Mutating a nanobody against a cupin domain

The target, a cupin type-2 domain-containing protein from Pseudomonadota: MARHDFDPATAPPDGRPPAKERLFEGAAPWRGFVNGESLGGPVTILTYGNETPGEGPPLHVHPYDETFVVIEGRARFFVGRAVIDAGAGEVVMGPKGVPHRFENLGPGRLQTVDIHHSPRWIQTDL

The starting nanobody: QVQLQESGGGLVQPGGSLRLSCAASGSIFRLTVTGWYRQTPGNQRELVATISIDGTLYYADSLKGRFTISRENAENTVYLQMNSLKPEDTAIYYCKYIPWERLLGTPDYWGQGTQVTVSS

Predicted structure:
């Protein structure tokens, strides 16, 4: 029996044109973002990196979920009261409305891709 | 915008101690990390120690607890206590302040450096 998660006939193309935007350029570490609205989609993508143990974004909060994908290095994430260490290939989720931050654990470069479940990057720094 | 001034370097005998200071002046940003680096001729600057915004300390493994970083928040000053100094610790020591920027930011701030010479 073929298994389908959905019937393609019930999900016709929505007609949005394909889009391309630049997230980063130059040598690592990279920092950049692409709002979902500029791609015609619901998700904003950030990338963030640094080479300094202890460096990282200070505490902040979003009105939507954020998913962090660690591409290179190791980070310590502070999500509400939880402390989560993650390295390359691991994923951390910061729930809507929960303050969070993270920092480079070192010794080398940290690089993440940060997925915001929102067509726009919206943030309150704390 | 931020100016950093190191002090406390000098000539010291092996086994001696020095305390380096780095005072920041000018427009102060929200910091992510401050720290110390050192450089010998012909080599890249190497990390010595950092202190994060929450006060977490990071040290280069090779220093084995001989150096201690600390920070005086009220005076925007970071210190490096160096004990049991060895000739291989001879270097120019630089402090570094890293401000927070959301995406692309102000370049990291470096001091002009202070010479530490450990004689034999």
């Amino acid at each position: 029996m073929a298994r389908h998660d959905f019937d393609p006939a019930t999900a016709p193309p929505d007609g949005r044109p394909p889009a391309k935007e630049r997230l980063f350029e130059g040598a690592a570490p990279w920092r950049g973002f692409v709002n979902g609205e500029s791609l015609g989609g619901p998700v904003t993508i950030l990338t963030y990196g640094n080479e300094t143990p202890g460096e990282g974004p200070p505490l902040h909060v979003h009105p939507y979920d954020e998913t962090f994908v660690v591409i290179e290095g190791r980070a310590r994430f502070f999500v509400g009261r939880a402390v989560i260490d993650a390295g390359a290939g691991e994923v951390v989720m910061g729930p809507k409305g929960v303050p969070h931050r993270f920092e480079n654990l070192g010794p080398g470069r940290l690089q993440t891709v940060d997925i915001h479940h929102s067509p726009r990057w919206i943030q309150t720094d704390l | 915008q931020v100016q950093l001034q190191e002090s406390g370097g000098g000539l010291v005998q092996p086994g001696g101690s020095l305390r380096l200071s780095c005072a920041a002046s000018g427009s102060i940003f929200r910091l992510t990390v401050t720290g110390w680096y050192r450089q010998t001729p012909g080599n890249q600057r190497e990390l010595v120690a950092t202190i994060s915004i929450d006060g977490t300390l990071y040290y280069a493994d090779s220093l084995k607890g001989r150096f201690t970083i600390s920070r005086e928040n009220a005076e925007n000053t970071v210190y490096l206590q160096m004990n049991s100094l060895k000739p291989e610790d001879t270097a120019i020591y630089y402090c570094k302040y890293i401000p927070w920027e959301r995406l692309l930011g102000t370049p990291d701030y470096w001091g002009q450096g202070t010479q530490v010479t450990v004689s034999s």

The site combines a target loop, T52 to P58, with nearby strand residues such as F33, Y48, R101 and E103. The binder's CDR1 meets that loop, CDR2 reaches R101 and E103, and CDR3 extends toward F33 and W121. Residues are numbered sequentially along each chain, without an antibody numbering scheme.

All structures and outcomes here come from computation, and no affinity has been measured. Each trial mutates the parent, meaning the best design so far.

1. I98Y, in CDR3, sends computed binding sharply down. The isoleucine rests against target T52 and E55, whereas the tyrosine variant has no reliable pose. A long aromatic ring may not fit that space. The parent keeps I98.

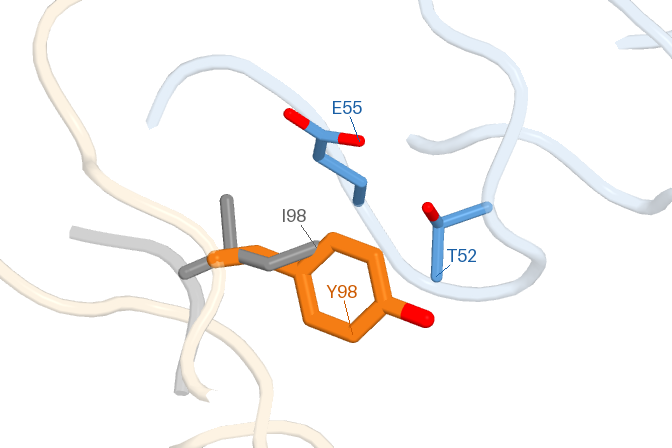
I98Y laid onto the parent's pose near target T52 and E55, with the old side chain gray, the new one orange and target residues blue. The close-ups each come from a single predicted structure, whose polar contacts are dashed; the text counts only contacts that most of the models share.

2. I53T, in CDR2, is predicted to impair binding severely and is dropped. The isoleucine only grazes target P58, so it is hard to explain from contacts why the variant cannot be placed with confidence. Its hydrophobic bulk may support the binder's own loop.

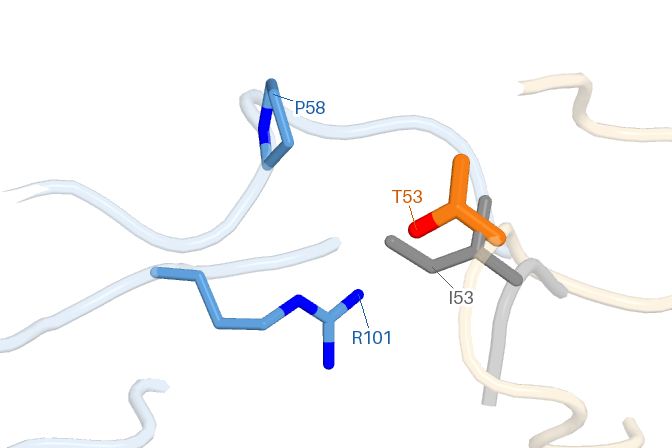
I53T with target P58 and R101.

3. Y58F, in CDR2, greatly underperforms in silico. The tyrosine lies against target P53, G54 and L105 and hydrogen-bonds to target E103. Phenylalanine lacks only the hydroxyl, yet no dependable pose emerges, which suggests that this group helps anchor the starting design. Y58 stays.

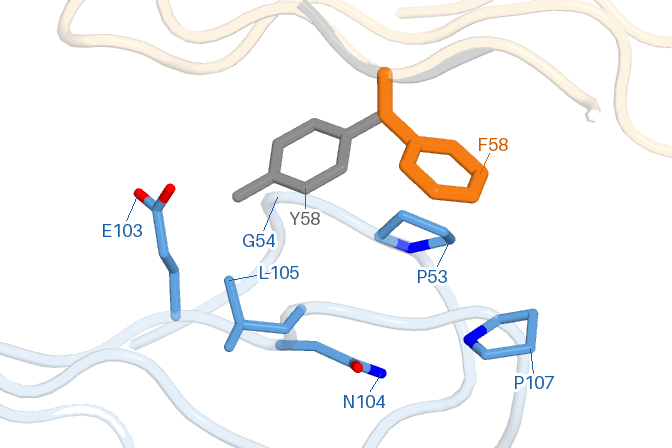
Y58F laid onto the parent's pose, among target P53, G54, E103, N104, L105 and P107.

4. With D54S, in CDR2, computed binding goes up sharply, and the variant becomes the parent. The aspartate forms a salt bridge with target R101, while serine hydrogen-bonds to it and also touches target F78. Binder S52 gains a hydrogen bond to target E103, and binder T32 gains one to the backbone of target G56. A neutral hydroxyl probably suits a patch where the arginine has an acidic neighbor.

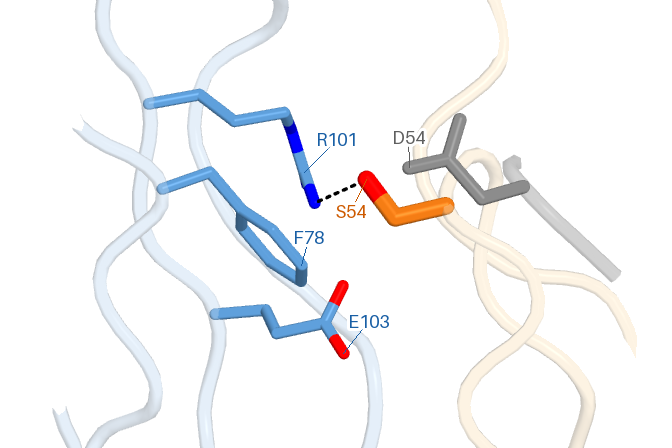
D54S with target F78, R101 and E103.

5. V33L, in CDR1, is expected to hurt and is not kept. Valine sits against target G54 and E55, and leucine reaches target T52 as well, but binder Y58 shifts away from target G106 and P107. The longer side chain may nudge the binder out of its preferred seating.

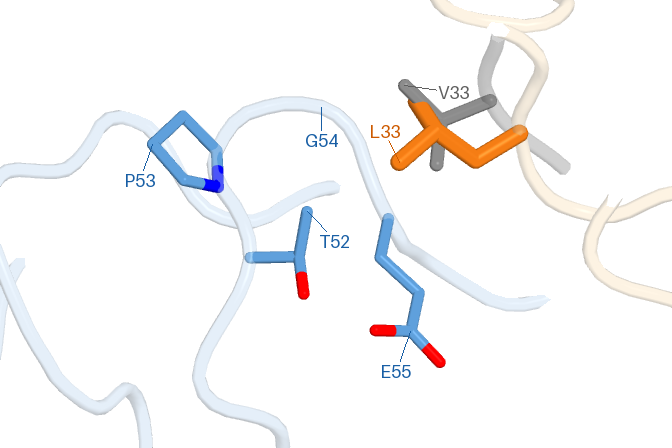
V33L beside target T52, P53, G54 and E55.

6. E101Y, in CDR3, is predicted to impair binding heavily, so the glutamate remains. Both residues hydrogen-bond to target R31 through their backbone. The losses lie elsewhere: binder T32 lets go of target E55 and G56, and binder S54 leaves target F78. The effect seems indirect, perhaps through loop shape or charge.

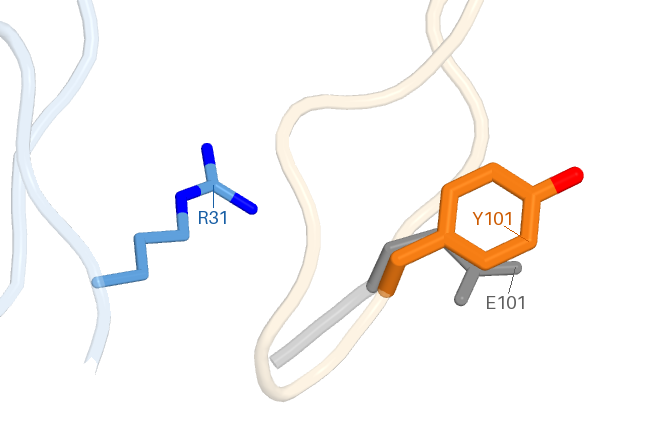
E101Y with target R31.

7. P99L, in CDR3, outperforms the parent in silico and is carried forward. Neither residue makes a lasting contact with the target, and binder I53 even loses its touch on target P58. The contacts do not explain the gain, though removing proline's backbone constraint may let CDR3 settle better.

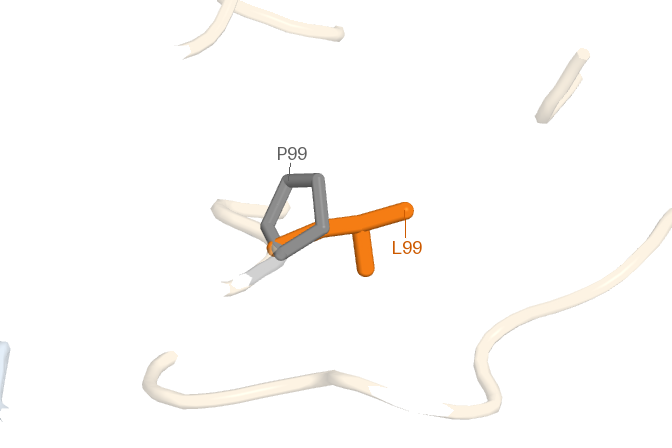
P99L, with no target residue close enough to draw.

8. For I53E, in CDR2, computed binding goes down, and isoleucine is retained. Glutamate turns a glancing contact with target R101 into a salt bridge. However, binder S54 loses its hydrogen bond to that arginine, and binder L104 loses its backbone bond to target R31. Together with I53T, this suggests that the position prefers a hydrophobic residue, even with a charge partner nearby.

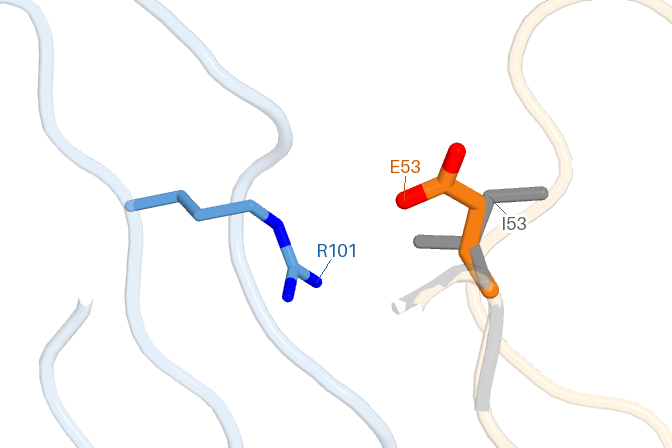
I53E with target R101.

9. T56S in CDR2, with R102G and G105L in CDR3, is predicted to improve binding, and all three enter the parent. Serine keeps threonine's hydrogen bond to target E103 and adds one to target R76. Glycine gives up the arginine's packing on target W121 and salt bridge with target D125, while binder position 105 still only brushes target R31. Binder L103 gains contacts with target R31 and L46, including a backbone hydrogen bond to R31. CDR3 may be seating differently, but this trial cannot apportion the credit.

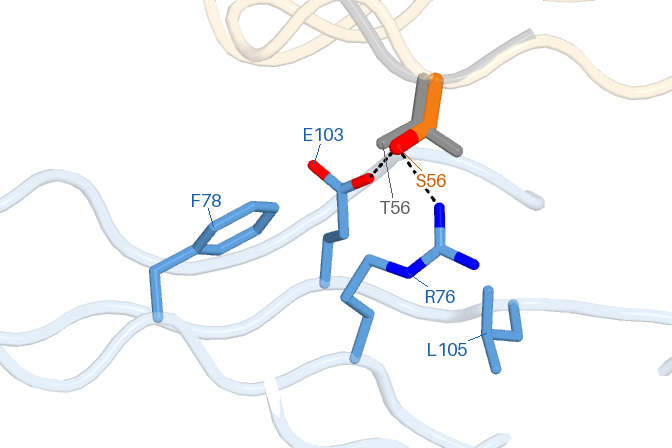
T56S with target R76, F78, E103 and L105.

10. S54V in CDR2, with W100G and L103F in CDR3, is expected to hurt badly, and none is kept. Valine still touches target F78 but cannot hydrogen-bond to target R101. Glycine forfeits the tryptophan's packing against target Y48, G56, P57 and P58. Phenylalanine keeps most of the leucine's contacts but loses target F33 and the backbone bond to target R31. Removing the tryptophan is a plausible main cause, although it is not tested alone.

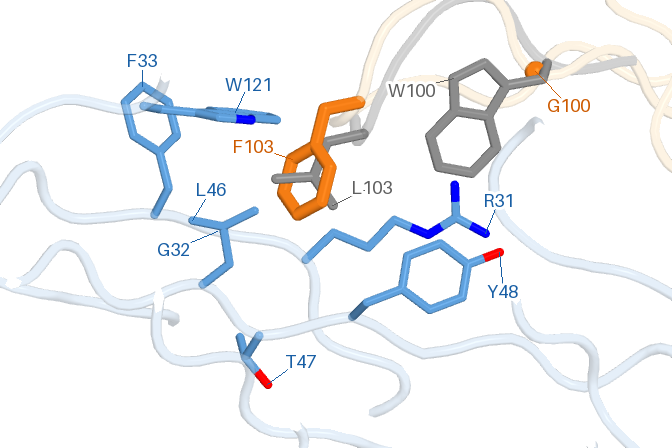
L103F and W100G, with target R31, G32, F33, L46, T47, Y48 and W121.

11. S56T, a reversion in CDR2, leaves computed binding about level, and the parent keeps serine. Threonine holds the hydrogen bond to target E103 but loses the one to target R76. That second bond therefore seems dispensable, and the gain in trial 9 probably owes more to the CDR3 mutations.

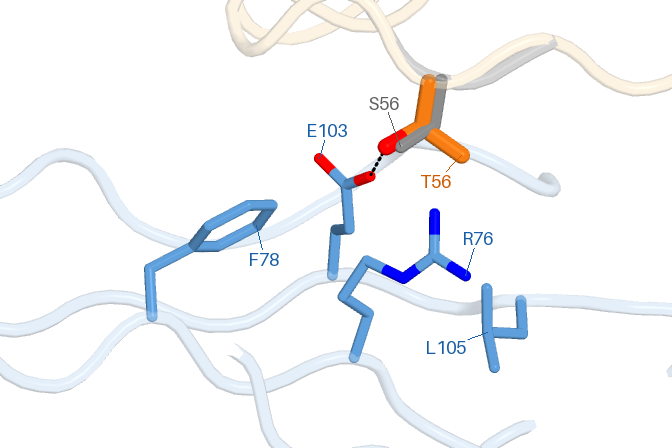
S56T with target R76, F78, E103 and L105.

12. V33A, S56N and T106S, one in each CDR, together underperform in silico and are discarded. Alanine retains target G54 but loses target E55. Asparagine preserves the hydrogen bonds to target R76 and E103. Serine at binder position 106 still bonds to target R31, but lacks threonine's packing there and its bond to target E55. The loosened hold on E55 may be the cost, though no single mutation can be blamed.

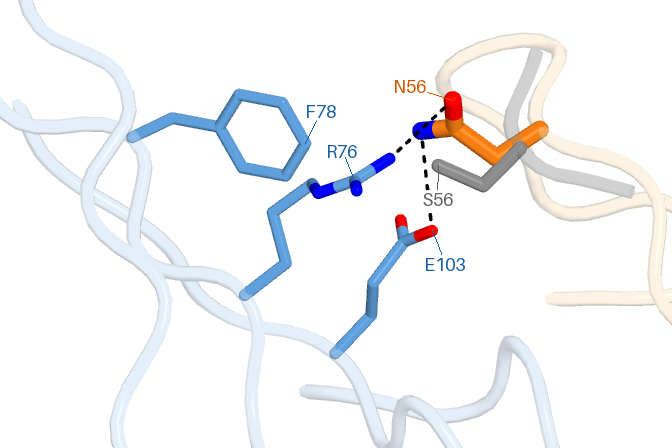
S56N with target R76, F78 and E103.

13. T106V, in CDR3, brings computed binding steeply down and is left behind. Threonine hydrogen-bonds to target R31 and E55, whereas valine, similar in shape but nonpolar, makes no stable contact. Binder S54 and S56 also lose their bonds to target R101 and R76, respectively. The hydroxyl appears important for holding CDR3 between two charged target residues.

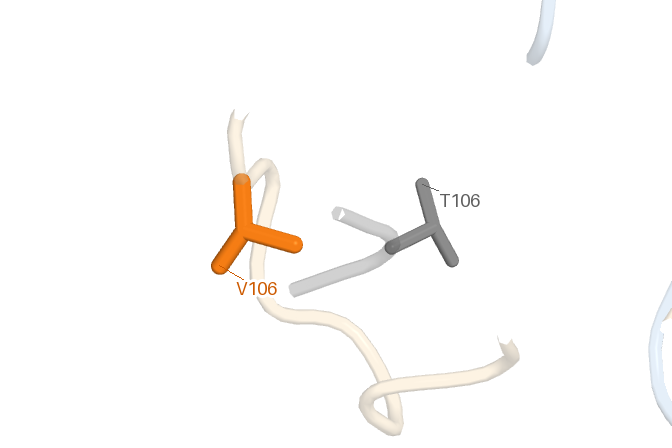
T106V with the parent laid onto the new pose, and no target residue close enough to draw.

14. G102I, in CDR3, is predicted to impair binding greatly, so glycine stays. Neither residue holds on to the target, but the adjacent binder L103 loses its packing and backbone bond with target R31. Earlier parents accommodate arginine here, so size alone is an unlikely cause. Isoleucine's branching next to the backbone may disfavor the loop's shape.

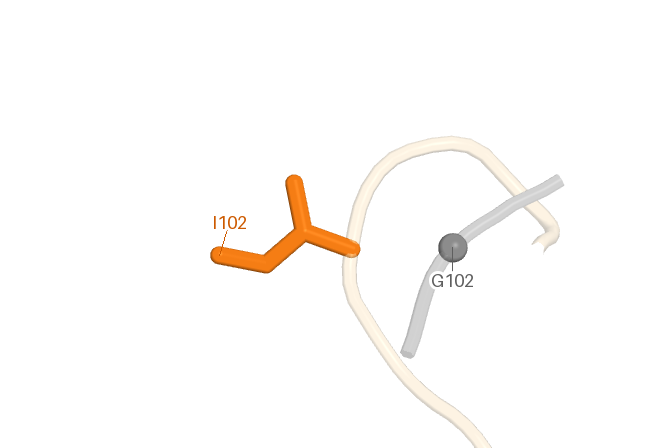
G102I, with no target residue near enough to show.

15. S54D and S56T in CDR2, with L103G in CDR3, underperform by a wide margin in silico and are set aside. Aspartate restores the salt bridge with target R101 but sits close to the like charge of target E103, which threonine now hardly reaches. Glycine only skims target W121, where leucine also contacts target R31, G32, F33, L46 and Y48. Since S56T alone is neutral, charge repulsion and lost hydrophobic packing are the likelier causes.

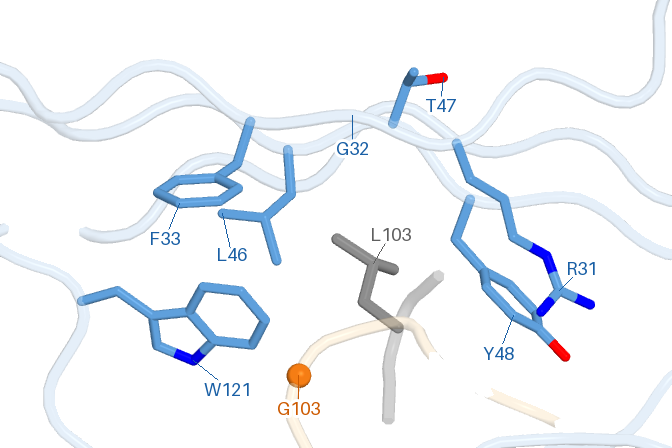
L103G with target R31, G32, F33, L46, T47, Y48 and W121.

16. S52T, in CDR2, is expected to hurt substantially and is not adopted. Threonine still touches target G54 but loses serine's hydrogen bond to target E103. Binder S54 and S56 also lose their bonds to target R101 and R76. The added methyl group probably crowds this closely fitted polar network.

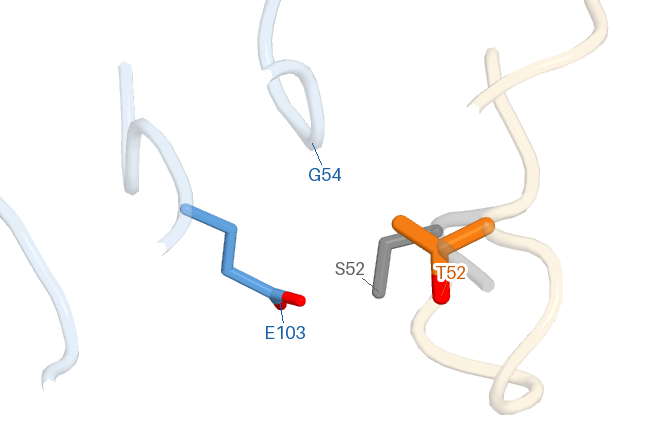
S52T with target G54 and E103.

The best design comes from trial 9 and carries D54S, T56S, P99L, R102G and G105L. Its modelled interface is confident, and its predicted binding is far better than that of the start.

Its sequence: QVQLQESGGGLVQPGGSLRLSCAASGSIFRLTVTGWYRQTPGNQRELVATISISGSLYYADSLKGRFTISRENAENTVYLQMNSLKPEDTAIYYCKYILWEGLLLTPDYWGQGTQVTVSS

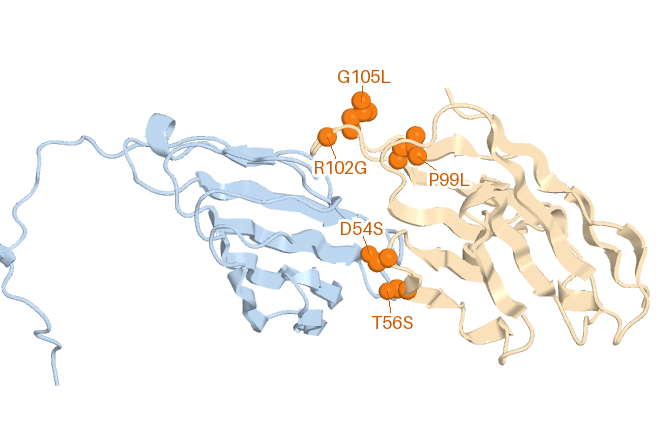
The final complex, with the target pale blue, the binder pale orange and side chains that differ from the start as orange spheres.

Against this target, the predictions favor small, neutral hydrogen-bonding residues in CDR2: serine at binder positions 52 and 54, and serine or threonine at 56, facing target R101 and E103. They also favor keeping I53 and Y58, although the tyrosine's early bond to target E103 is absent from the final model. Along the target's T52 to P58 loop, the preferred binder residues are the compact, hydrophobic V33 and I98.

In CDR3, the models place W100 against target Y48, P57 and P58, and L103 against target F33, L46, Y48 and W121, though neither is mutated alone. They favor a hydroxyl at binder position 106 for target R31 and E55, supported by a loop containing L99, E101 and G102. They disfavor acids at binder positions 53 and 54, extra bulk at 33, 52 and 98, tyrosine at 101 and isoleucine at 102.